Mutations in a nanobody against a Methanocella arvoryzae chagasin-domain protein

The starting design was a nanobody (VHH) modelled with all three CDRs against strands and an adjoining loop of its target, the proteinase inhibitor I42 chagasin domain-containing protein from Methanocella arvoryzae. All structures and binding effects here were computed, not measured.

Target sequence: MYSNNNQNYNVKFMTTIAGLGSNGQVLEIHLRERLEIRLPESRISGYMWKYHEPGCPRLQLEDSDYREKGEARFTGLGERWWRFNAIATGECRLVFSLIRPWSAPSQEYFIVVRVS

Starting nanobody: QVQLQESGGGLVQAGGSLRLSCAVSGSGFIISLVDWYRQAPGKQRELVASLHRRVSANYADSVKGRFTITRDNAKNTVYLQMNSLKPEDTAVYYCHAYVKFSGLPDAIFSYWGQGTQVTVSS

Backbone model:
Amino acid sequence: MYSNNNQNYNVKFMTTIAGLGSNGQVLEIHLRERLEIRLPESRISGYMWKYHEPGCPRLQLEDSDYREKGEARFTGLGERWWRFNAIATGECRLVFSLIRPWSAPSQEYFIVVRVS
Amino acid sequence: QVQLQESGGGLVQAGGSLRLSCAVSGSGFIISLVDWYRQAPGKQRELVASLHRRVSANYADSVKGRFTITRDNAKNTVYLQMNSLKPEDTAVYYCHAYVKFSGLPDAIFSYWGQGTQVTVSS
Repeated sequence: MYSNNNQNYNVKFMTTIAGLGSNGQVLEIHLRERLEIRLPESRISGYMWKYHEPGCPRLQLEDSDYREKGEARFTGLGERWWRFNAIATGECRLVFSLIRPWSAPSQEYFIVVRVS
Repeated sequence: QVQLQESGGGLVQAGGSLRLSCAVSGSGFIISLVDWYRQAPGKQRELVASLHRRVSANYADSVKGRFTITRDNAKNTVYLQMNSLKPEDTAVYYCHAYVKFSGLPDAIFSYWGQGTQVTVSS
């Protein structure tokens, strides 16, 4: 029986998006692909998402910012995002907390990433 | 309310073994991820072993092949088997768990135990 498993040229440079629905889950991505984490954050709440370092050595953080969504001027609704590049194979995790000074975190988020 | 209680620490000679236990009490949740951390005096707390519900265990390089993390779902207890102990393994060991409550599908909560001392003499 012959095997037909060749390299898949269509897998490189894909970006996987993960939000609150992926909290506590395992994601599988390929080497050189990107992962973007998007977490909701209210600008008026006083809470900000913190990405915990050292993170995952198999992922390189490329950029992060906050963006307002739609008609957020009155509500302060938006999201904070982080974009990572998969630079090595293996398994590790990313951990985030929604915090403000002098308070316990109001939410926690983690994701286990497997890079193959 | 979720509570974590470690046990099994103590004094042991180099080359010896200990088994730490982390009993997780409470109801209405599943344990998504359990970690063992350790902290030696004057050092930062470091991750030693992790066990996620859906993937195989993960270990710090310094303990691979010597430590094994396992879980007994019937007892809601997580174990750290520590073999071939070295003086540099001396630390307070903490368990840390992330849980999901059945009524809160998008939320994760985490809890720390109080720690158990492990001392490895030469």

Numbering is sequential along each chain, not by an antibody scheme. Binder L33, H52, Y98 and I108 surrounded target F110. Binder D35 formed a salt bridge with target R93, binder N58 hydrogen-bonded to target E91, and CDR3 reached target N23 and E108. Every mutant was made from the parent sequence, meaning the best nanobody at that point.

The first mutant combined I108V and S110R in CDR3. I108 had rested against target N23 and F110, and S110 had hydrogen-bonded to target E108. The prediction was enhanced binding, and this became the parent sequence. V108 kept both contacts and added target E108, while R110 lay against that glutamate without the hydrogen bonds. Charge attraction or the smaller valine may have helped.

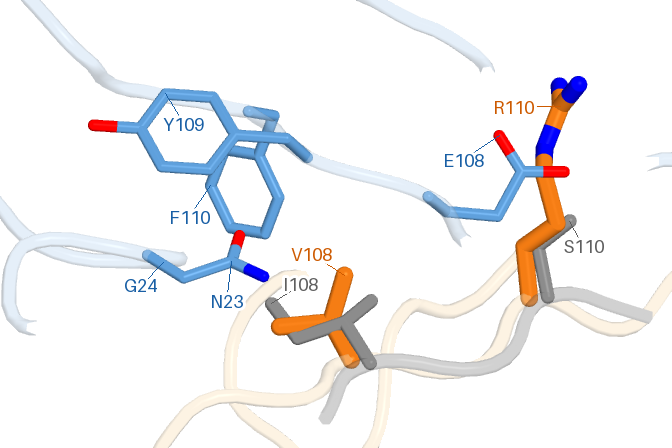
I108V and S110R, with old side chains gray, new ones orange, and target N23, G24, E108, Y109 and F110 blue. Only one of the repeated predictions is pictured each time, with dashes for its possible hydrogen bonds; the description keeps to bonds found in a majority of the models.

S32I, L33V, D35W and R110G came next. S32 had hydrogen-bonded to the target G24 backbone, L33 had touched target R93 and F110, D35 had paired with R93, and R110 had met target E108. This mutant was predicted to bind far worse and was dropped. It could not be placed reliably, perhaps because bulky tryptophan replaced the arginine's charge partner.

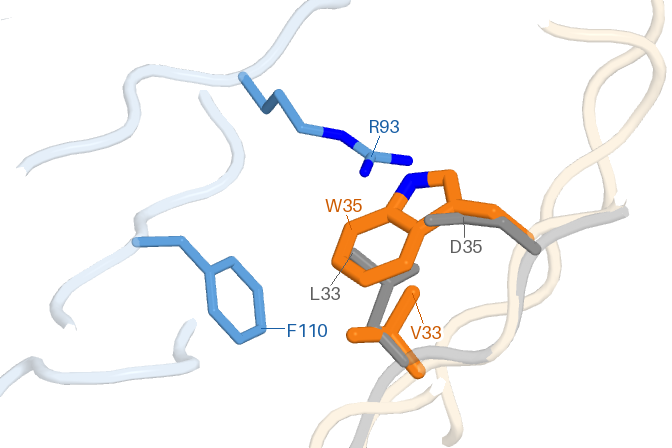
D35W and L33V overlaid on the parent's pose, near target R93 and F110.

D106Y was paired with R110S. D106 had contacted target L20 and, through its backbone, N23, while R110 lay against target E108. In the model, the pair left the nanobody worse at binding, so neither was kept. Y106 added target G21 and Q107, and S110 regained its hydrogen bonds. Losing the positive charge near target E108 may have outweighed these gains.

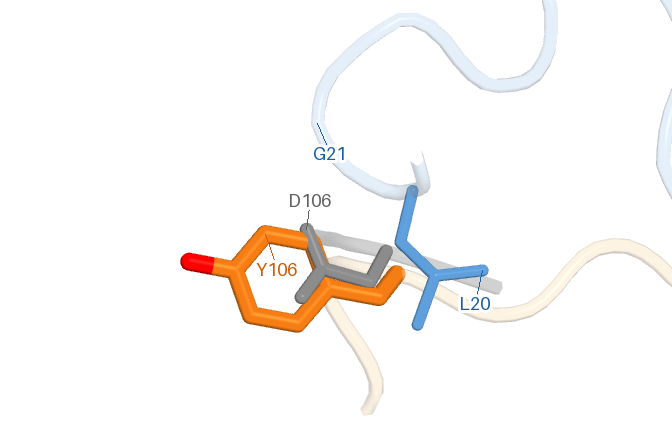
D106Y beside target L20 and G21.

D35N, N58F, D106G and V108I changed the partners of target R93 and E91 and two residues touching target N23. Following these mutations, predicted binding was greatly reduced, and the parent stood. No dependable pose emerged. Asparagine lacks aspartate's charge and phenylalanine lacks a hydrogen-bonding group, so two polar links were probably weakened together.

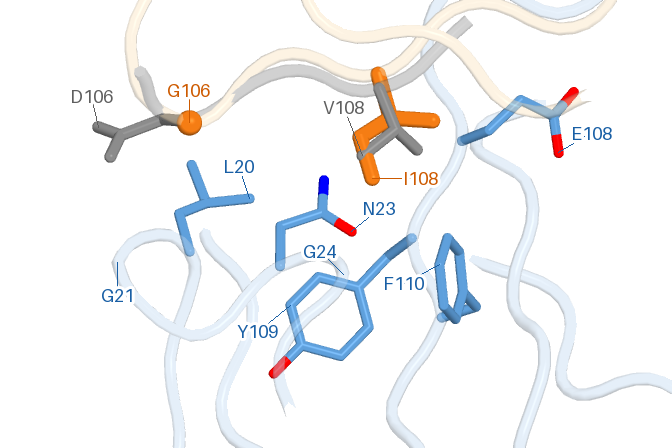
V108I and D106G with target L20, G21, N23, E108 and F110.

Another mutant carried N58S, Y98R, S102P and V108I. N58 had bonded to target E91, Y98 and V108 had flanked target F110, and S102 had no steady partner. The result was a much weaker modelled grip, and it was set aside. Its placement was uncertain, but arginine at 98 may be a poor neighbor for hydrophobic F110 and positive R93 on the target.

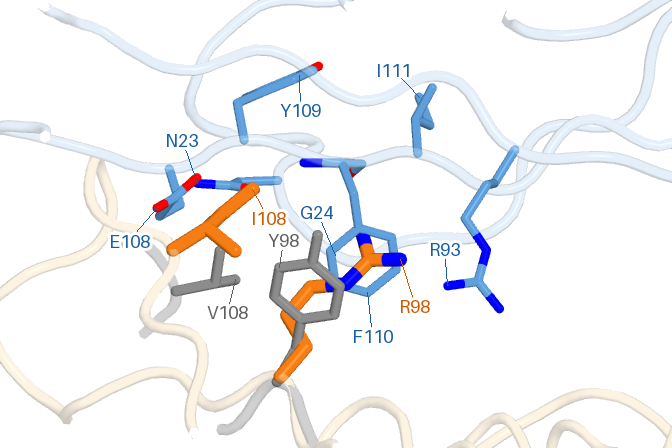
V108I and Y98R overlaid on the parent's pose, near target N23, R93, E108 and F110.

D35E, V55E, Y98F and D106Y altered residues that had contacted target R93, V26, F110 and L20, respectively. The predicted grip loosened, leaving the parent unchanged. E35 kept the salt bridge, F98 added target V95, and Y106 traded target L20 for G21. E55 paired with target R114 but sat near the like-charged target E91. Binder Y37 gained a hydrogen bond, while S32 and N58 lost theirs and L33 left target R93. Repulsion and these losses could account for the decline.

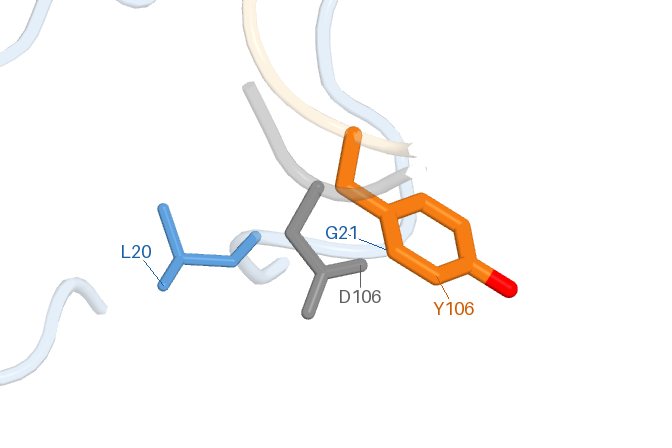
D106Y near target L20 and G21.

V55L and D106N followed. V55 had touched only target V26, and D106 had met target L20 and N23. The computed verdict was stronger binding, and both entered the parent sequence. L55 reached across target V26, V112 and R114, while N106 kept the aspartate's contacts. Fuller hydrophobic coverage by the longer leucine was a plausible cause, though removing the charge at 106 may also have counted.

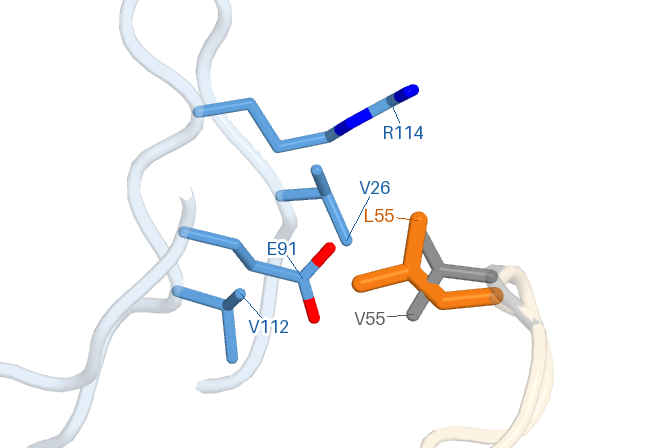
V55L among target V26, E91, V112 and R114.

S32G, R54K, N106S and R110N were made together. S32 had bonded to target G24, R54 had grazed target Q25 and V26, N106 had met target L20 and N23, and R110 by now formed a salt bridge with target E108. This mutant was expected to bind far worse and was discarded. It had no reliable pose, with the removal of that bridge's positive charge one possible cause.

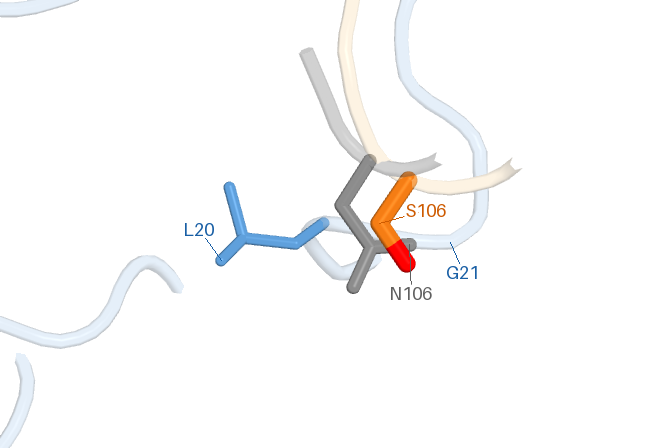
N106S beside target L20 and G21.

Y98F and S102T changed one residue that leaned on target F110 and one without a steady contact. In the model, they left the nanobody about as good at binding as before, so the parent was retained. F98 touched target V95 and E108 as well as F110, and T102 stayed free. Binder V108 gained a backbone hydrogen bond with target E108 while S32 lost its bond to target G24, so gains and losses may have cancelled.

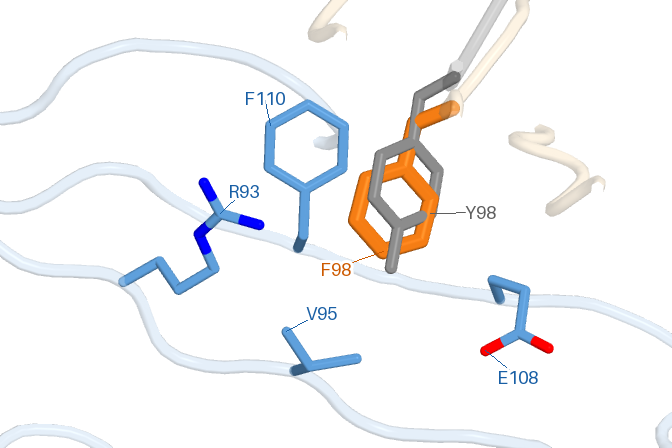
Y98F with target R93, V95, E108 and F110.

Y98K and V108Q replaced two neighbors of target F110, the second of which also touched target N23 and E108. After these mutations, computed binding fell sharply, and neither was carried forward. The model found no convincing placement. Charged and polar side chains probably made poor substitutes for the hydrophobic surfaces around the target's phenyl ring.

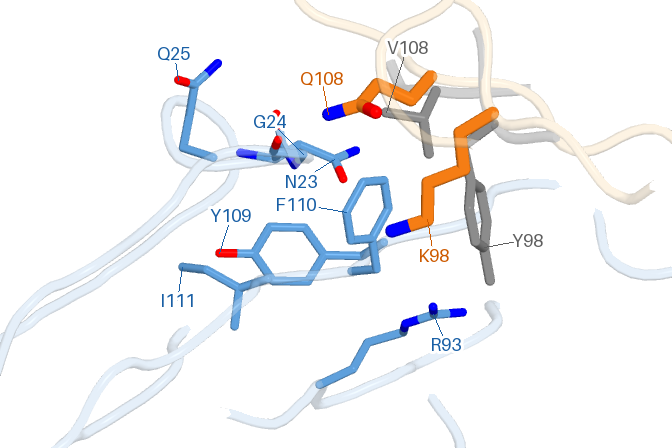
V108Q and Y98K overlaid on the parent's pose, near target N23, R93, Y109 and F110.

L55V and V108I restored two starting residues. L55 had spanned target V26, V112 and R114, and V108 had touched target N23, E108 and F110. This yielded a nanobody predicted to grip less firmly than the parent, which stayed. V55 reached only V26, whereas I108 kept its contacts and added a backbone hydrogen bond. That pointed to the shorter side chain at 55, although the two effects were not separated.

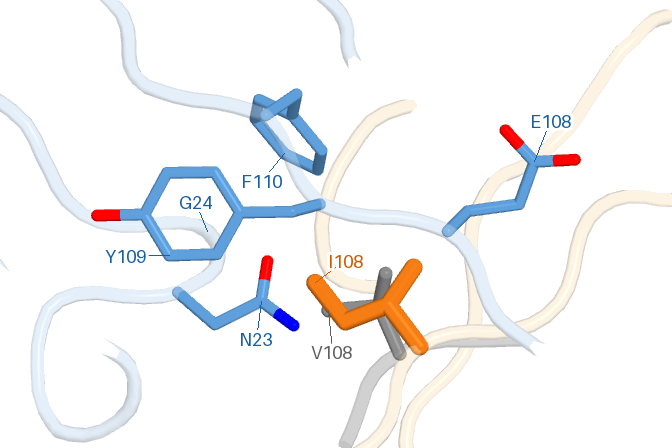
V108I with target N23, G24, E108, Y109 and F110.

L33N, D35E, Y98K and A107F changed three residues around target R93 and F110, plus an alanine that brushed target N23. The modelled grip loosened greatly, and the mutant was dropped. Its contacts could not be assigned with confidence. Polar residues at 33 and 98 may have stripped target F110 of its hydrophobic cover.

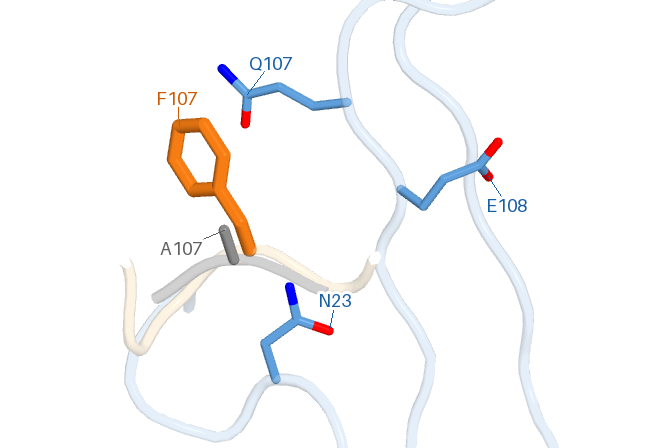
A107F overlaid on the parent's pose, near target N23, Q107 and E108.

H52T came with K100S. H52 had hydrogen-bonded to the target G24 backbone and touched target V26 and F110, while K100 had bonded to the target N23 backbone. The prediction was much weaker binding, and the parent stood. No trustworthy pose was found. Both replacements can form hydrogen bonds, but they may have been too short to reach the target loop.

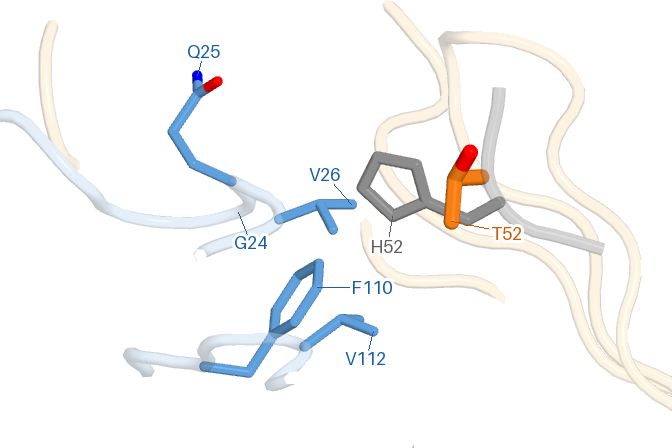
H52T with target G24, Q25, V26, F110 and V112.

L33Q and A107H replaced the leucine lying against target R93 and F110 and the alanine at the edge of target N23. This mutant was computed to bind far worse and was not kept. Its binding geometry was unresolved. Polarity at 33 or bulk at 107 could have been responsible, and the earlier mutant containing L33N and A107F shared both features.

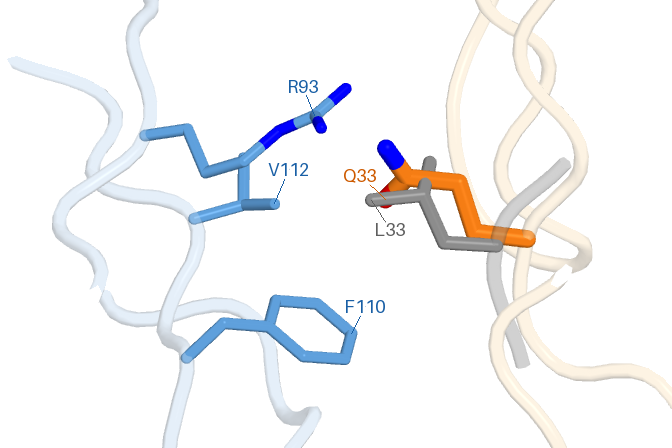
L33Q overlaid on the parent's pose, near target R93, F110 and V112.

S32A, R53P, A57P and Y98F were then combined. S32 had bonded to target G24 and Y98 had touched target F110, while R53 and A57 had no steady target contacts. In the model, the set left the nanobody better at binding, and it became the parent sequence. A32 met target F110 as binder H52 lost that contact, and F98 covered target V95, E108 and F110. Binder S50, V108 and F109 gained interactions with target R93, E108 and Q107, respectively. Since Y98F had made little difference alongside S102T, the other mutations may have mattered. The prolines might have stiffened CDR2, but neither made a steady contact that would explain a gain.

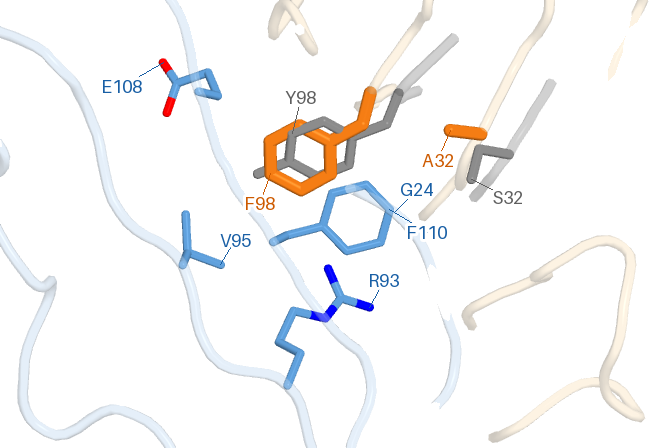
Y98F and S32A with target G24, R93, V95, E108 and F110.

A32Y, S50G, L55I and F98Y followed. A32 and F98 had flanked target F110, S50 had bonded to target R93, and L55 had rested on target V26 and R114. With these mutations, predicted binding was greatly reduced, and none was adopted. The pose was unreliable, leaving crowding by tyrosine at 32 and loss of the serine hydroxyl at 50 as tentative explanations.

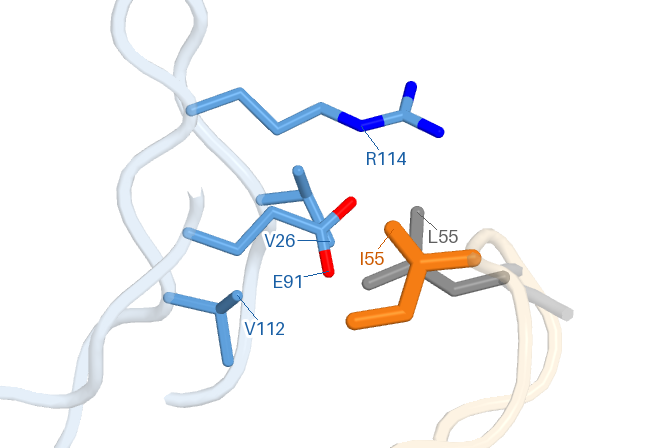
L55I among target V26, E91, V112 and R114.

D35Y, R54N, F98Y and R110L formed another mutant. D35 and R110 had made salt bridges with target R93 and E108, R54 had bonded to target Q25, and F98 had covered target V95, E108 and F110. The resulting nanobody was predicted to grip far less firmly, and the parent remained. It could not be positioned with certainty, plausibly because both salt bridges were removed at once.

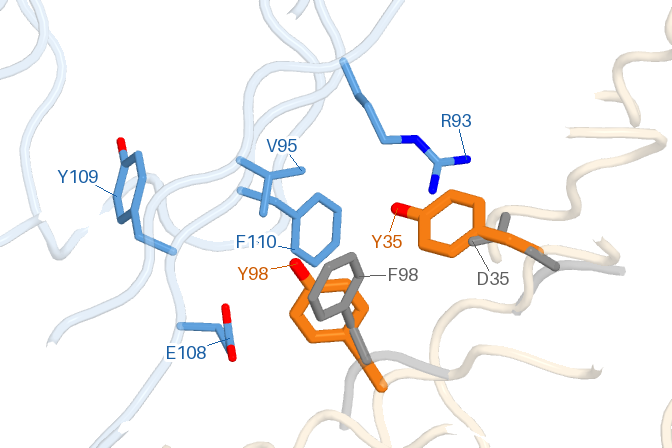
F98Y and D35Y overlaid on the parent's pose, near target R93, V95, E108, Y109 and F110.

The best design overall carried S32A, R53P, V55L, A57P, Y98F, D106N, I108V and S110R. It was predicted to bind far better than the starting nanobody, with a confidently modelled interface.

Final nanobody: QVQLQESGGGLVQAGGSLRLSCAVSGSGFIIALVDWYRQAPGKQRELVASLHPRLSPNYADSVKGRFTITRDNAKNTVYLQMNSLKPEDTAVYYCHAFVKFSGLPNAVFRYWGQGTQVTVSS

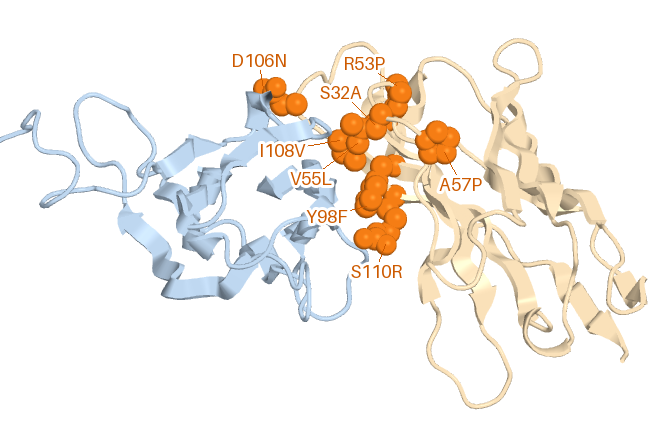
The final complex, with the target pale blue, the nanobody pale orange and side chains that differ from the start as orange spheres.

For this target, the predictions favored a hydrophobic center with matched charges around it. Binder A32, L33, F98 and V108 surrounded target F110, and leucine at 55 covered target V26 and R114. An acid at binder position 35 paired with target R93, and arginine at 110 with target E108. Binder H52, K100 and the backbone of N106 held the target loop at N23 and G24, while S50 and N58 hydrogen-bonded to target R93 and E91. Because mutations always came in groups, these preferences remained inferences. The predictions disfavored mutants that put charged or amide side chains around target F110, removed either salt bridge, shortened the loop-binding residues at 52 and 100, placed an acid at 55, or added bulk at 32 or 107.